User: What chemical problem does this site on citrate synthase pose for a binder?

Advisor: It mixes exposed hydrophobic side chains with loops rich in arginine, so a binder has to cover nonpolar surface while accommodating charges and backbone groups nearby. The structures and binding outcomes here are computational estimates, and none has been measured.

User: The starting design is a 68-residue minibinder.

The target is: MMADQPELHRGLMNVYMDNTESSFIDGDIGKLLYRGYDIHDLAEKSTFEEIVYLVLYGELPNHAQLEELDGYLRANRRIPDEIITVIDAVQSAHPMDVLQTAMIGLAAFDEESEDNSKEANIRKALRLTAKAPTIVTAHHRVRSGLEPVAPNPDLNHAGNFLFMLFNEIPDDETVSLMDVDFILHAEHGVNASSFAARVSASTNSTLHAAVSGAVGALKGPAHGGAAEEVMKMSIEIGNPENAEEYARKKLDNRERIMGFGHRVYRAEDPRARHLRERSQALGEKRGDPRWFQILTHLSEDVMAPYRDRGIYVNVDFYAGSIYHLLGIPSDLFIPIFALGRVPGWSAQCIEQYENNILLRPRLHYVGPMDREYVPIDER

The binder is: QYEKLNFQQRLALRMLWFQLQDAKRDGSTTPEQLQKIYDHAAEIMEEAGIEVPGNDQVDALLNSWFAR

In silico complex, binder last:
């Protein structure tokens, strides 16, 4: 009698692979904590620089610690000219491929690249956080026939990103909106990209290798692309009065409507509301309320009788409209996600290095056991 | 059975069906979370006069309507 087939944990369903102190998620009540702090307090009261400190160090900074971290970020925004040459050479690739290429390339110019001590990894994480916006914006400018814009040390992280993207000083409200968006994306458990990062870290590979691998995983359509798809949906709908017809078409064609549901949340995604009000305000300020109106008509009028029956919007639902109103091209939506997540990916890797075990699962072989080789002249 | 559903019920059930498909592919979904999706689907079906005594019947109906 053959041995019983082993229990398969496909997709690692219901597997706790390790302990974490980075984030807590209760999908049943829509709760998200970074290092024990409620996302609602952080989104309303904090800054991305404070979140970078919190996620990497485990505590909110005092004034001196924040000044030191902020200064370190501002001092480390420039990328080597050789990395700009690489970006130029691969500029026709997808922005996430360019980001991945350039981020791993930074290892060649980082004297601590092979140093996996906790303190070196925190410094590397800060440098990667600081440099990633420069990579994304340099790529966009180069592919648009424009010169890269140098970082502006007078601007915070979000302001500098927007400045390098558009070559214009952003207003305070736009900076605050982008800052909140980065905060909301900073950490979200061991999802596919964070898992990819932890796998690389578990082999004692470098932080650059692990984070660049996470960028690769985030690019996948099943992971990071929902904001772009929601924006495509909004453009197709065109006007709020067309939302019901769009929904009927998707139902008839057996197609998904993007921006609803989440793998973890069975309540409102706690991040979504922080973008909802800001999407509305931005549309009104810019004289283009259409995108917010389309999204709310779809979610609140077309879906309304059953919205409380487990059909909730996710963080991506409003993000695309915000980016679109800011003039950000849709293929940069996933890169913006990545820019916010670099600290969280780094924190996941540091946690893995500090209590490491090799992440090496098994596959159950179900193929032929006793095939005889046939020389090619006999096939 | 499908014809008993109005448009909004059909739309909601389609979206819950996608949540079930995503949950079956997603290692992070707990049995309690999965059961909540089934409970929501069953509630909508019962509002339409469709009797569903358990998760197997919910799956059978949703797949018959939406899996094609």
């Amino acid at each position: 009698m053959m041995a019983d087939q082993p229990e398969l944990h496909r997709g690692l369903m219901n597997v706790y692979m390790d302990n974490t102190e980075s984030s807590f998620i209760d999908g049943d009540i829509g709760k998200l904590l970074y290092r024990g702090y409620d996302i609602h307090d952080l989104a309303e009261k904090s800054t991305f620089e404070e979140i970078v400190y919190l996620v990497l160090y485990g505590e909110l900074p005092n004034h001196a610690q924040l000044e030191e971290l902020d200064g370190y970020l501002r001092a480390n925004r420039r990328i080597p000219d050789e990395i700009i040459t690489v970006i130029d050479a691969v500029q026709s690739a997808h922005p996430m491929d360019v980001l991945q290429t350039a981020m791993i390339g930074l290892a060649a110019f980082d004297e601590e690249s092979e140093d996996n001590s906790k303190e070196a990894n925190i410094r590397k994480a800060l440098r990667l956080t600081a440099k990633a916006p420069t990579i994304v914006t340099a790529h966009h400018r180069v592919r648009s026939g424009l010169e890269p814009v140098a970082p502006n040390p007078d601007l915070n992280h979000a302001g500098n990103f927007l400045f390098m993207l558009f070559n214009e000083i952003p207003d305070d409200e736009t900076v605050s909106l982008m800052d909140v968006d980065f905060i909301l994306h900073a950490e979200h458990g061991v999802n596919a990209s964070s898992f990819a990062a932890r796998v690389s870290a578990s082999t004692n590979s470098t932080l650059h290798a692990a984070v660049s691998g996470a960028v690769g995983a985030l690019k996948g359509p099943a992971h990071g692309g929902a904001a772009e798809e929601v924006m495509k949906m909004s453009i197709e709908i065109g006007n709020p009065e067309n939302a019901e017809e769009y929904a009927r078409k998707k139902l008839d064609n057996r197609e998904r409507i993007m921006g609803f549901g989440h793998r973890v949340y069975r309540a409102e995604d706690p991040r979504a509301r922080h973008l909802r009000e800001r999407s509305q305000a931005l549309g009104e300020k810019r004289g283009d309320p259409r995108w917010f109106q389309i999204l709310t008509h779809l979610s609140e009028d077309v879906m309304a009788p059953y919205r409380d029956r487990g059909i909730y919007v996710n963080v991506d639902f409003y993000a695309g409209s915000i980016y679109h109103l800011l003039g950000i091209p849709s293929d940069l939506f996933i890169p913006i996600f990545a820019l916010g997540r670099v600290p969280g990916w780094s924190a996941q890797c540091i946690e893995q290095y500090e209590n490491n075990i090799l992440l090496r699962p098994r596959l159950h072989y179900v193929g032929p056991m006793d095939r005889e080789y046939v020389p090619i002249d006999e096939r | 059975q499908y014809e008993k559903l109005n448009f909004q019920q059909r739309l909601a059930l389609r979206m819950l069906w996608f949540q079930l498909q995503d949950a079956k592919r997603d290692g992070s979904t707990t049995p309690e979370q999965l059961q909540k999706i089934y409970d929501h689907a069953a509630e909508i079906m019962e509002e339409a006069g469709i009797e569903v005594p358990g998760n197997d019947q919910v799956d059978a109906l949703l797949n018959s309507w939406f899996a094609r």

What happens with F7H and Q33M together?

Advisor: The design is predicted to bind worse. In the binder's first helix, Phe7 lies against target Glu244, Ala247, Arg248 and Leu251. In its second, Gln33 hydrogen-bonds to the backbone of target Val264 and touches Arg266. Histidine is more polar than phenylalanine, and methionine cannot donate that bond, but the new pose is uncertain and either replacement could be responsible.

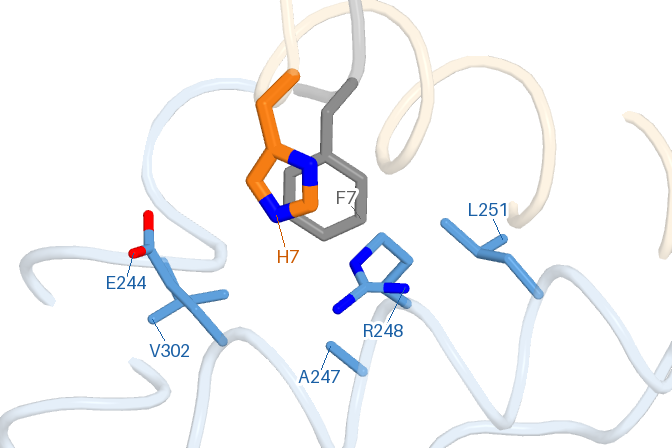
F7H near target Glu244, Ala247, Arg248 and Leu251, with the old side chain gray, the new one orange and target residues blue. Each close-up shows one of several predicted models, with close polar atoms joined by dashes; the discussion ignores those that don't recur across predictions.

User: What about P53E?

Advisor: Predicted affinity is essentially unchanged. Neither proline nor glutamate at this binder loop position makes a lasting target contact. The starting sequence remains the working design.

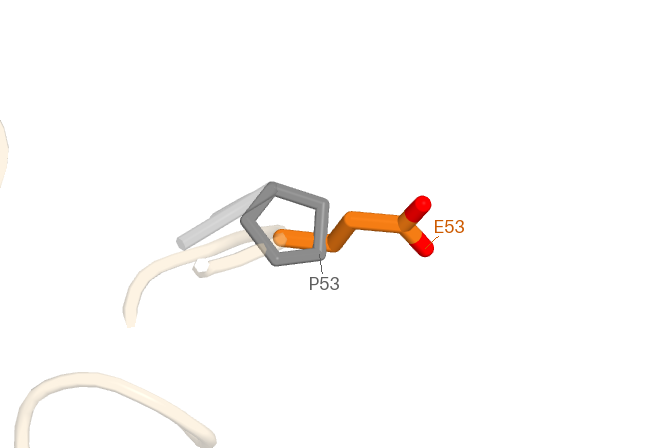
P53E, with no target residue close enough to be drawn.

User: And F7R with A12R?

Advisor: Predicted affinity decreases. Binder Phe7 loses its ring beside target Leu251, and Ala12, which sits against target Tyr306, becomes long and charged. Repulsion from target Arg248 or crowding at Tyr306 is plausible, though no reliable pose emerges to check either.

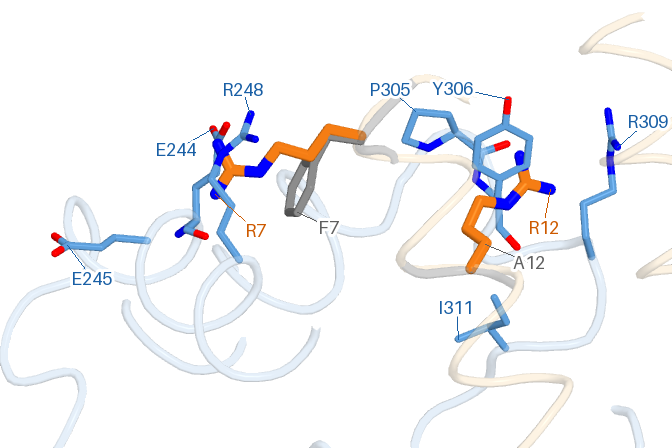
F7R and A12R laid onto the earlier pose, near target Glu244, Arg248, Tyr306 and Arg309.

User: How do Q33T and H40N fare?

Advisor: This pair is predicted to bind better and enters the working design. Both lie in the binder's second helix. Thr33 gives up glutamine's bond to target Val264 but still touches Arg266. His40 rested against target Arg309 and Gly310, whereas Asn40 touches Arg309 and hydrogen-bonds to its backbone. A short amide may suit that exposed backbone, although the gain belongs to the pair.

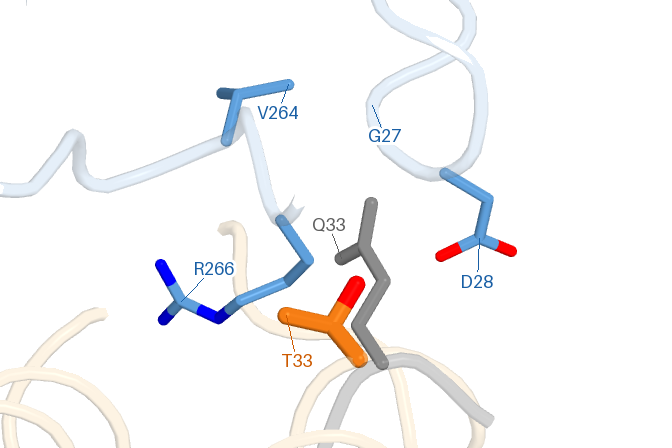
Q33T near target Val264 and Arg266.

User: What does L16S do?

Advisor: It causes a large decrease in predicted affinity. Leu16, in the binder's first helix, covers target Gly310 and Ile311. Serine's placement is unresolved, but such a small, polar side chain probably leaves that hydrophobic contact unfilled.

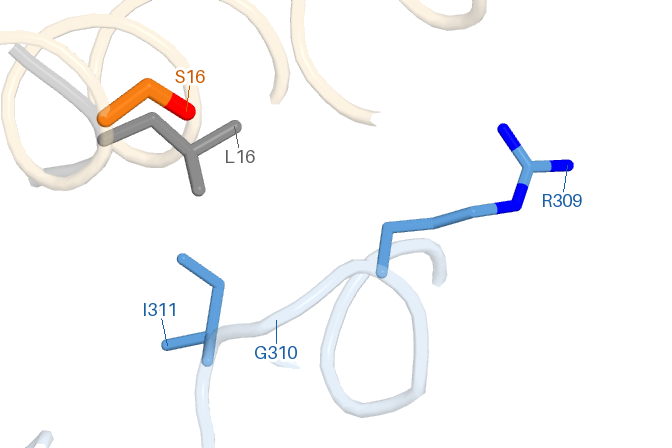
L16S laid onto the earlier pose, near target Arg309, Gly310 and Ile311.

User: And F66W, in the binder's third helix?

Advisor: The design is predicted to bind about as well as before. Binder Phe66 only grazes target Leu251 and Arg254. Tryptophan settles against Leu251, but that contact brings no evident benefit, and the working design keeps phenylalanine.

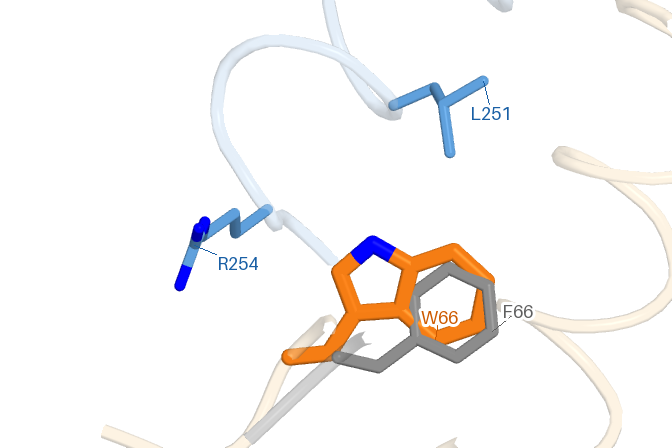
F66W near target Leu251 and Arg254.

User: What comes of F7M with G27L?

Advisor: The combination is predicted to bind far worse. Methionine removes the flat ring of binder Phe7 from the target helix bearing Ala247 and Leu251. Binder Gly27, in a loop, makes backbone hydrogen bonds with target Gly11 and Asn14, an approach that leucine might obstruct. With no dependable pose, the two effects cannot be separated.

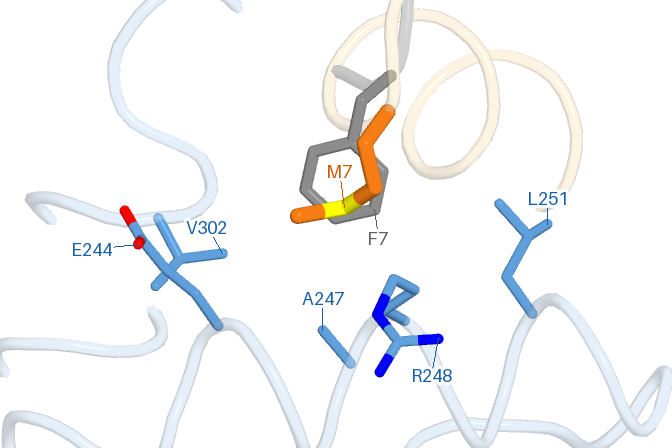
F7M near target Glu244, Ala247, Arg248 and Leu251.

User: How about D26S and F66Y?

Advisor: Predicted affinity decreases, and the pose is uncertain. Binder Asp26, in the loop after the first helix, forms a salt bridge with target Arg263 that neutral serine cannot make. Tyrosine adds a hydroxyl where binder Phe66 scarcely reaches the target. The lost charge is a reasonable suspect, but it is not isolated here.

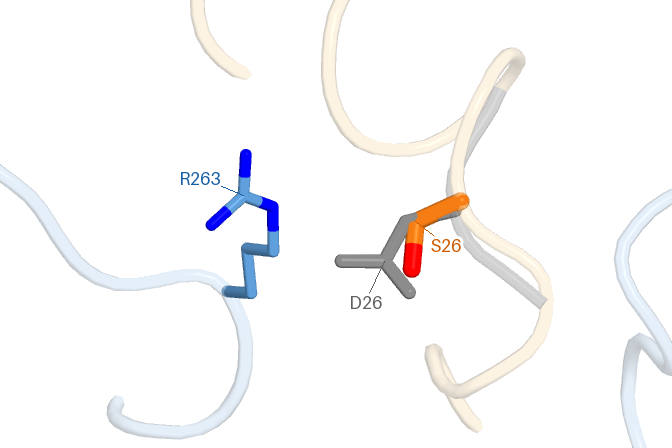
D26S laid onto the earlier pose, near target Arg263.

User: And L11V with E43R?

Advisor: Predicted affinity decreases sharply. Leu11, in the binder's first helix, fits against target Ala247 and Met303, while Glu43, in the second, forms a salt bridge with target Arg309. Valine shortens the hydrophobic reach, and arginine reverses the charge. Either could hurt, and the new arrangement cannot be placed with confidence.

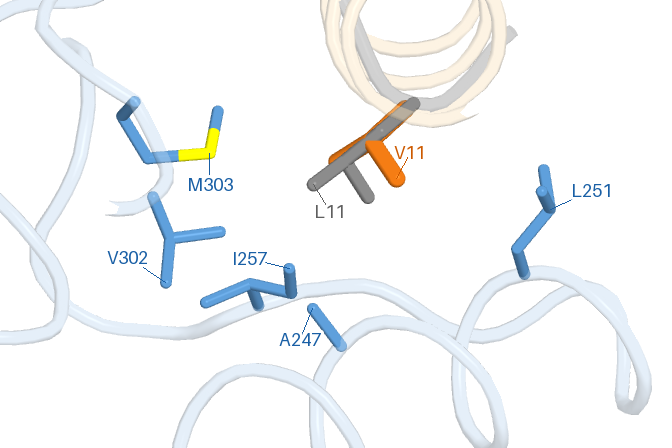
L11V near target Ala247, Ile257, Val302 and Met303.

User: What happens with G27A and S28G in the binder's loop?

Advisor: Predicted affinity increases, so both join the working design. Binder Ala27 trades glycine's backbone bonds to target Gly11 and Asn14 for contact with Gly11 and Met13. Binder Ser28 only brushed target Arg263 and Val264, and Gly28 makes no steady contact. Perhaps the methyl supplies a small nonpolar contact while the new glycine lets the loop adjust, but neither is tested alone.

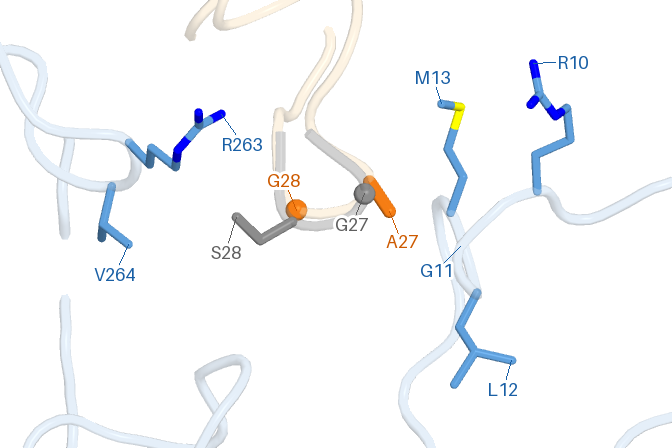
G27A and S28G near target Gly11, Met13, Arg263 and Val264.

User: What about R14M?

Advisor: It is predicted to bind far better and is carried into the working design. Arg14, in the binder's first helix, touches target Leu251 and Arg254 and hydrogen-bonds to the latter's backbone. Methionine loses that bond, keeps both neighbors and adds target Lys250. Binder Met15 also gains contact with target Ile257, and binder Phe18 with Arg254. The likely explanation is that methionine covers leucine and the carbon stems of lysine and arginine without bringing another positive charge among them.

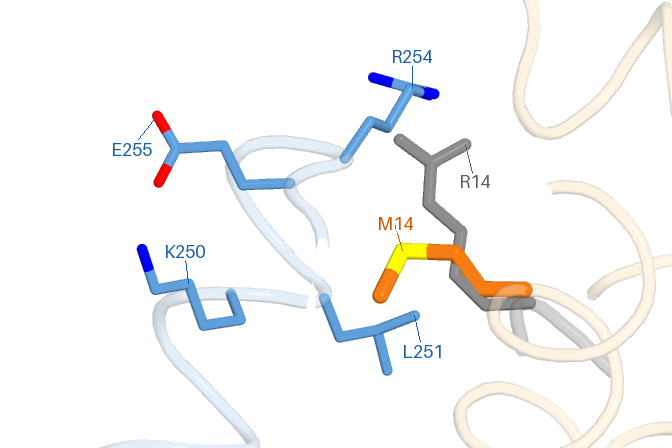
R14M near target Lys250, Leu251, Arg254 and Glu255.

User: How do A27V and P31V compare with that?

Advisor: Together they are predicted to bind worse. Binder Ala27 touches target Gly11 and Met13, whereas valine lies along Leu12, Met13, Asn14 and Val15. In the binder's second helix, Pro31 grazes target Asn14, and Val31 has no persistent partner. Binder Leu16 also loses target Ile311, so the added loop contact may come at the expense of fit elsewhere.

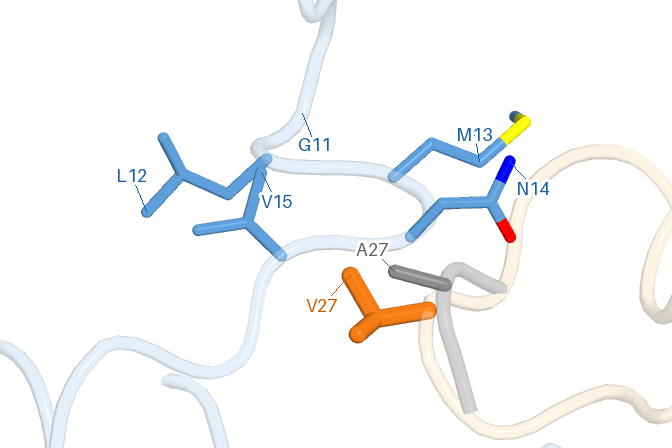
A27V near target Gly11, Leu12, Met13, Asn14 and Val15, with the old binder laid onto the new pose.

User: And L11Y with N40E?

Advisor: There is a large decrease in predicted affinity. Binder Tyr11 keeps leucine's contacts with target Ala247 and Met303 and adds Ile257 and Val302. Binder Glu40 swaps the backbone bond to target Arg309 for a salt bridge and also touches Gly310. Binder Phe7 gains target Val302 and Leu16 gains Gly310, but binder Gln8 loses its bond to the Val302 backbone and Met15 loses Met303. Those losses may outweigh the gains.

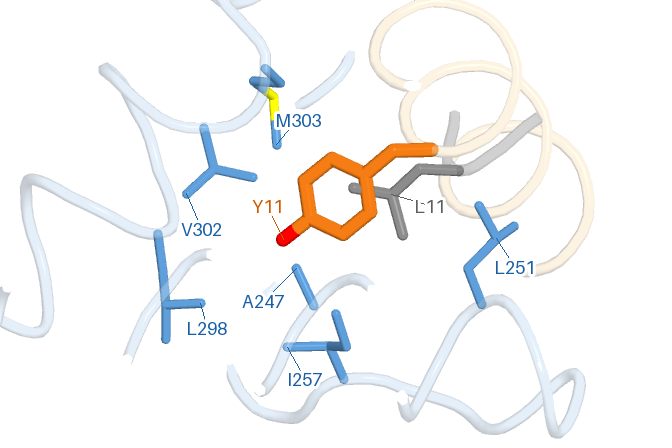
L11Y near target Ala247, Ile257, Val302 and Met303.

User: What does L11Y do by itself?

Advisor: It too is predicted to bind far worse than the working design. Tyrosine makes the same contacts, and binder Gln8 and Met15 lose the same ones, despite binder Phe7 reaching target Val302 and Ala27 reaching target Leu12. The bulky, polar-tipped ring probably disturbs its neighbors in this hydrophobic pocket. It is enough to cause a large loss, which leaves the effect of N40E unclear.

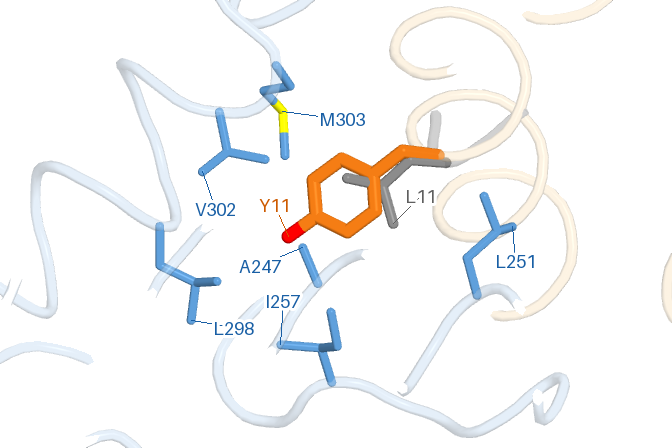
L11Y near target Ala247, Ile257, Leu298, Val302 and Met303.

User: And D26R?

Advisor: Predicted affinity decreases. Binder Arg26 still touches target Arg263, but like charges now face each other where aspartate made a salt bridge. Binder Phe7 gains target Val302, while Leu16 loses Ile311. Together with the serine variant, this suggests that the position benefits from a negative charge.

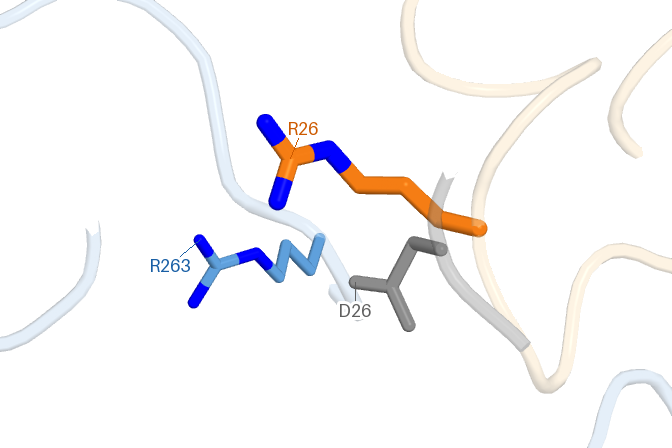
D26R near target Arg263.

User: Which design is best overall?

Advisor: The one carrying R14M, G27A, S28G, Q33T and H40N. It has a confidently modelled interface and is predicted to bind far better than the start.

Its sequence is: QYEKLNFQQRLALMMLWFQLQDAKRDAGTTPETLQKIYDNAAEIMEEAGIEVPGNDQVDALLNSWFAR

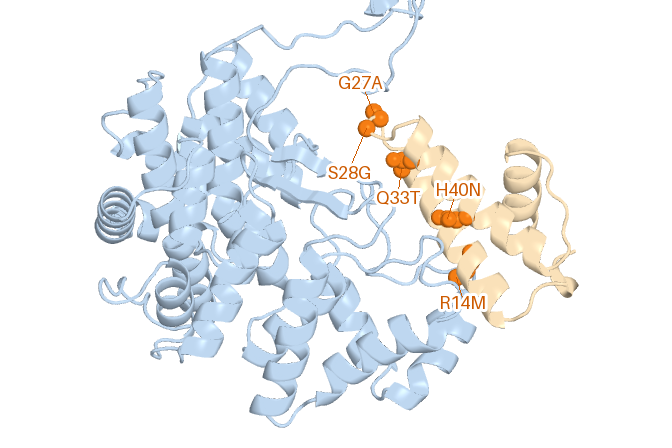
The final complex, with the target pale blue, the binder pale orange and side chains that differ from the start as orange spheres.

User: What does this target want from a binder?

Advisor: The predictions favor a hydrophobic face on the binder's first helix, with Phe7, Leu11, Met14, Met15 and Leu16 covering target Ala247, Leu251, Ile257, Met303 and Ile311. Single replacements give the clearest evidence, favoring methionine over arginine at binder position 14, and leucine over tyrosine at 11 and over serine at 16. Phe7 is only ever replaced alongside another residue.

Around that face, they favor acidic binder residues opposite target arginines: Asp22 at Arg256, Asp26 at Arg263, and Glu43 and Glu47 at Arg309, though only Asp26 is tested alone. The small loop residues Ala27 and Gly28 are favored as a pair, as are the short, polar Thr33 and Asn40. The predictions argue against positive charge beside the target's arginines, shrinking the hydrophobic anchors, and adding bulk that gains contacts at its neighbors' expense.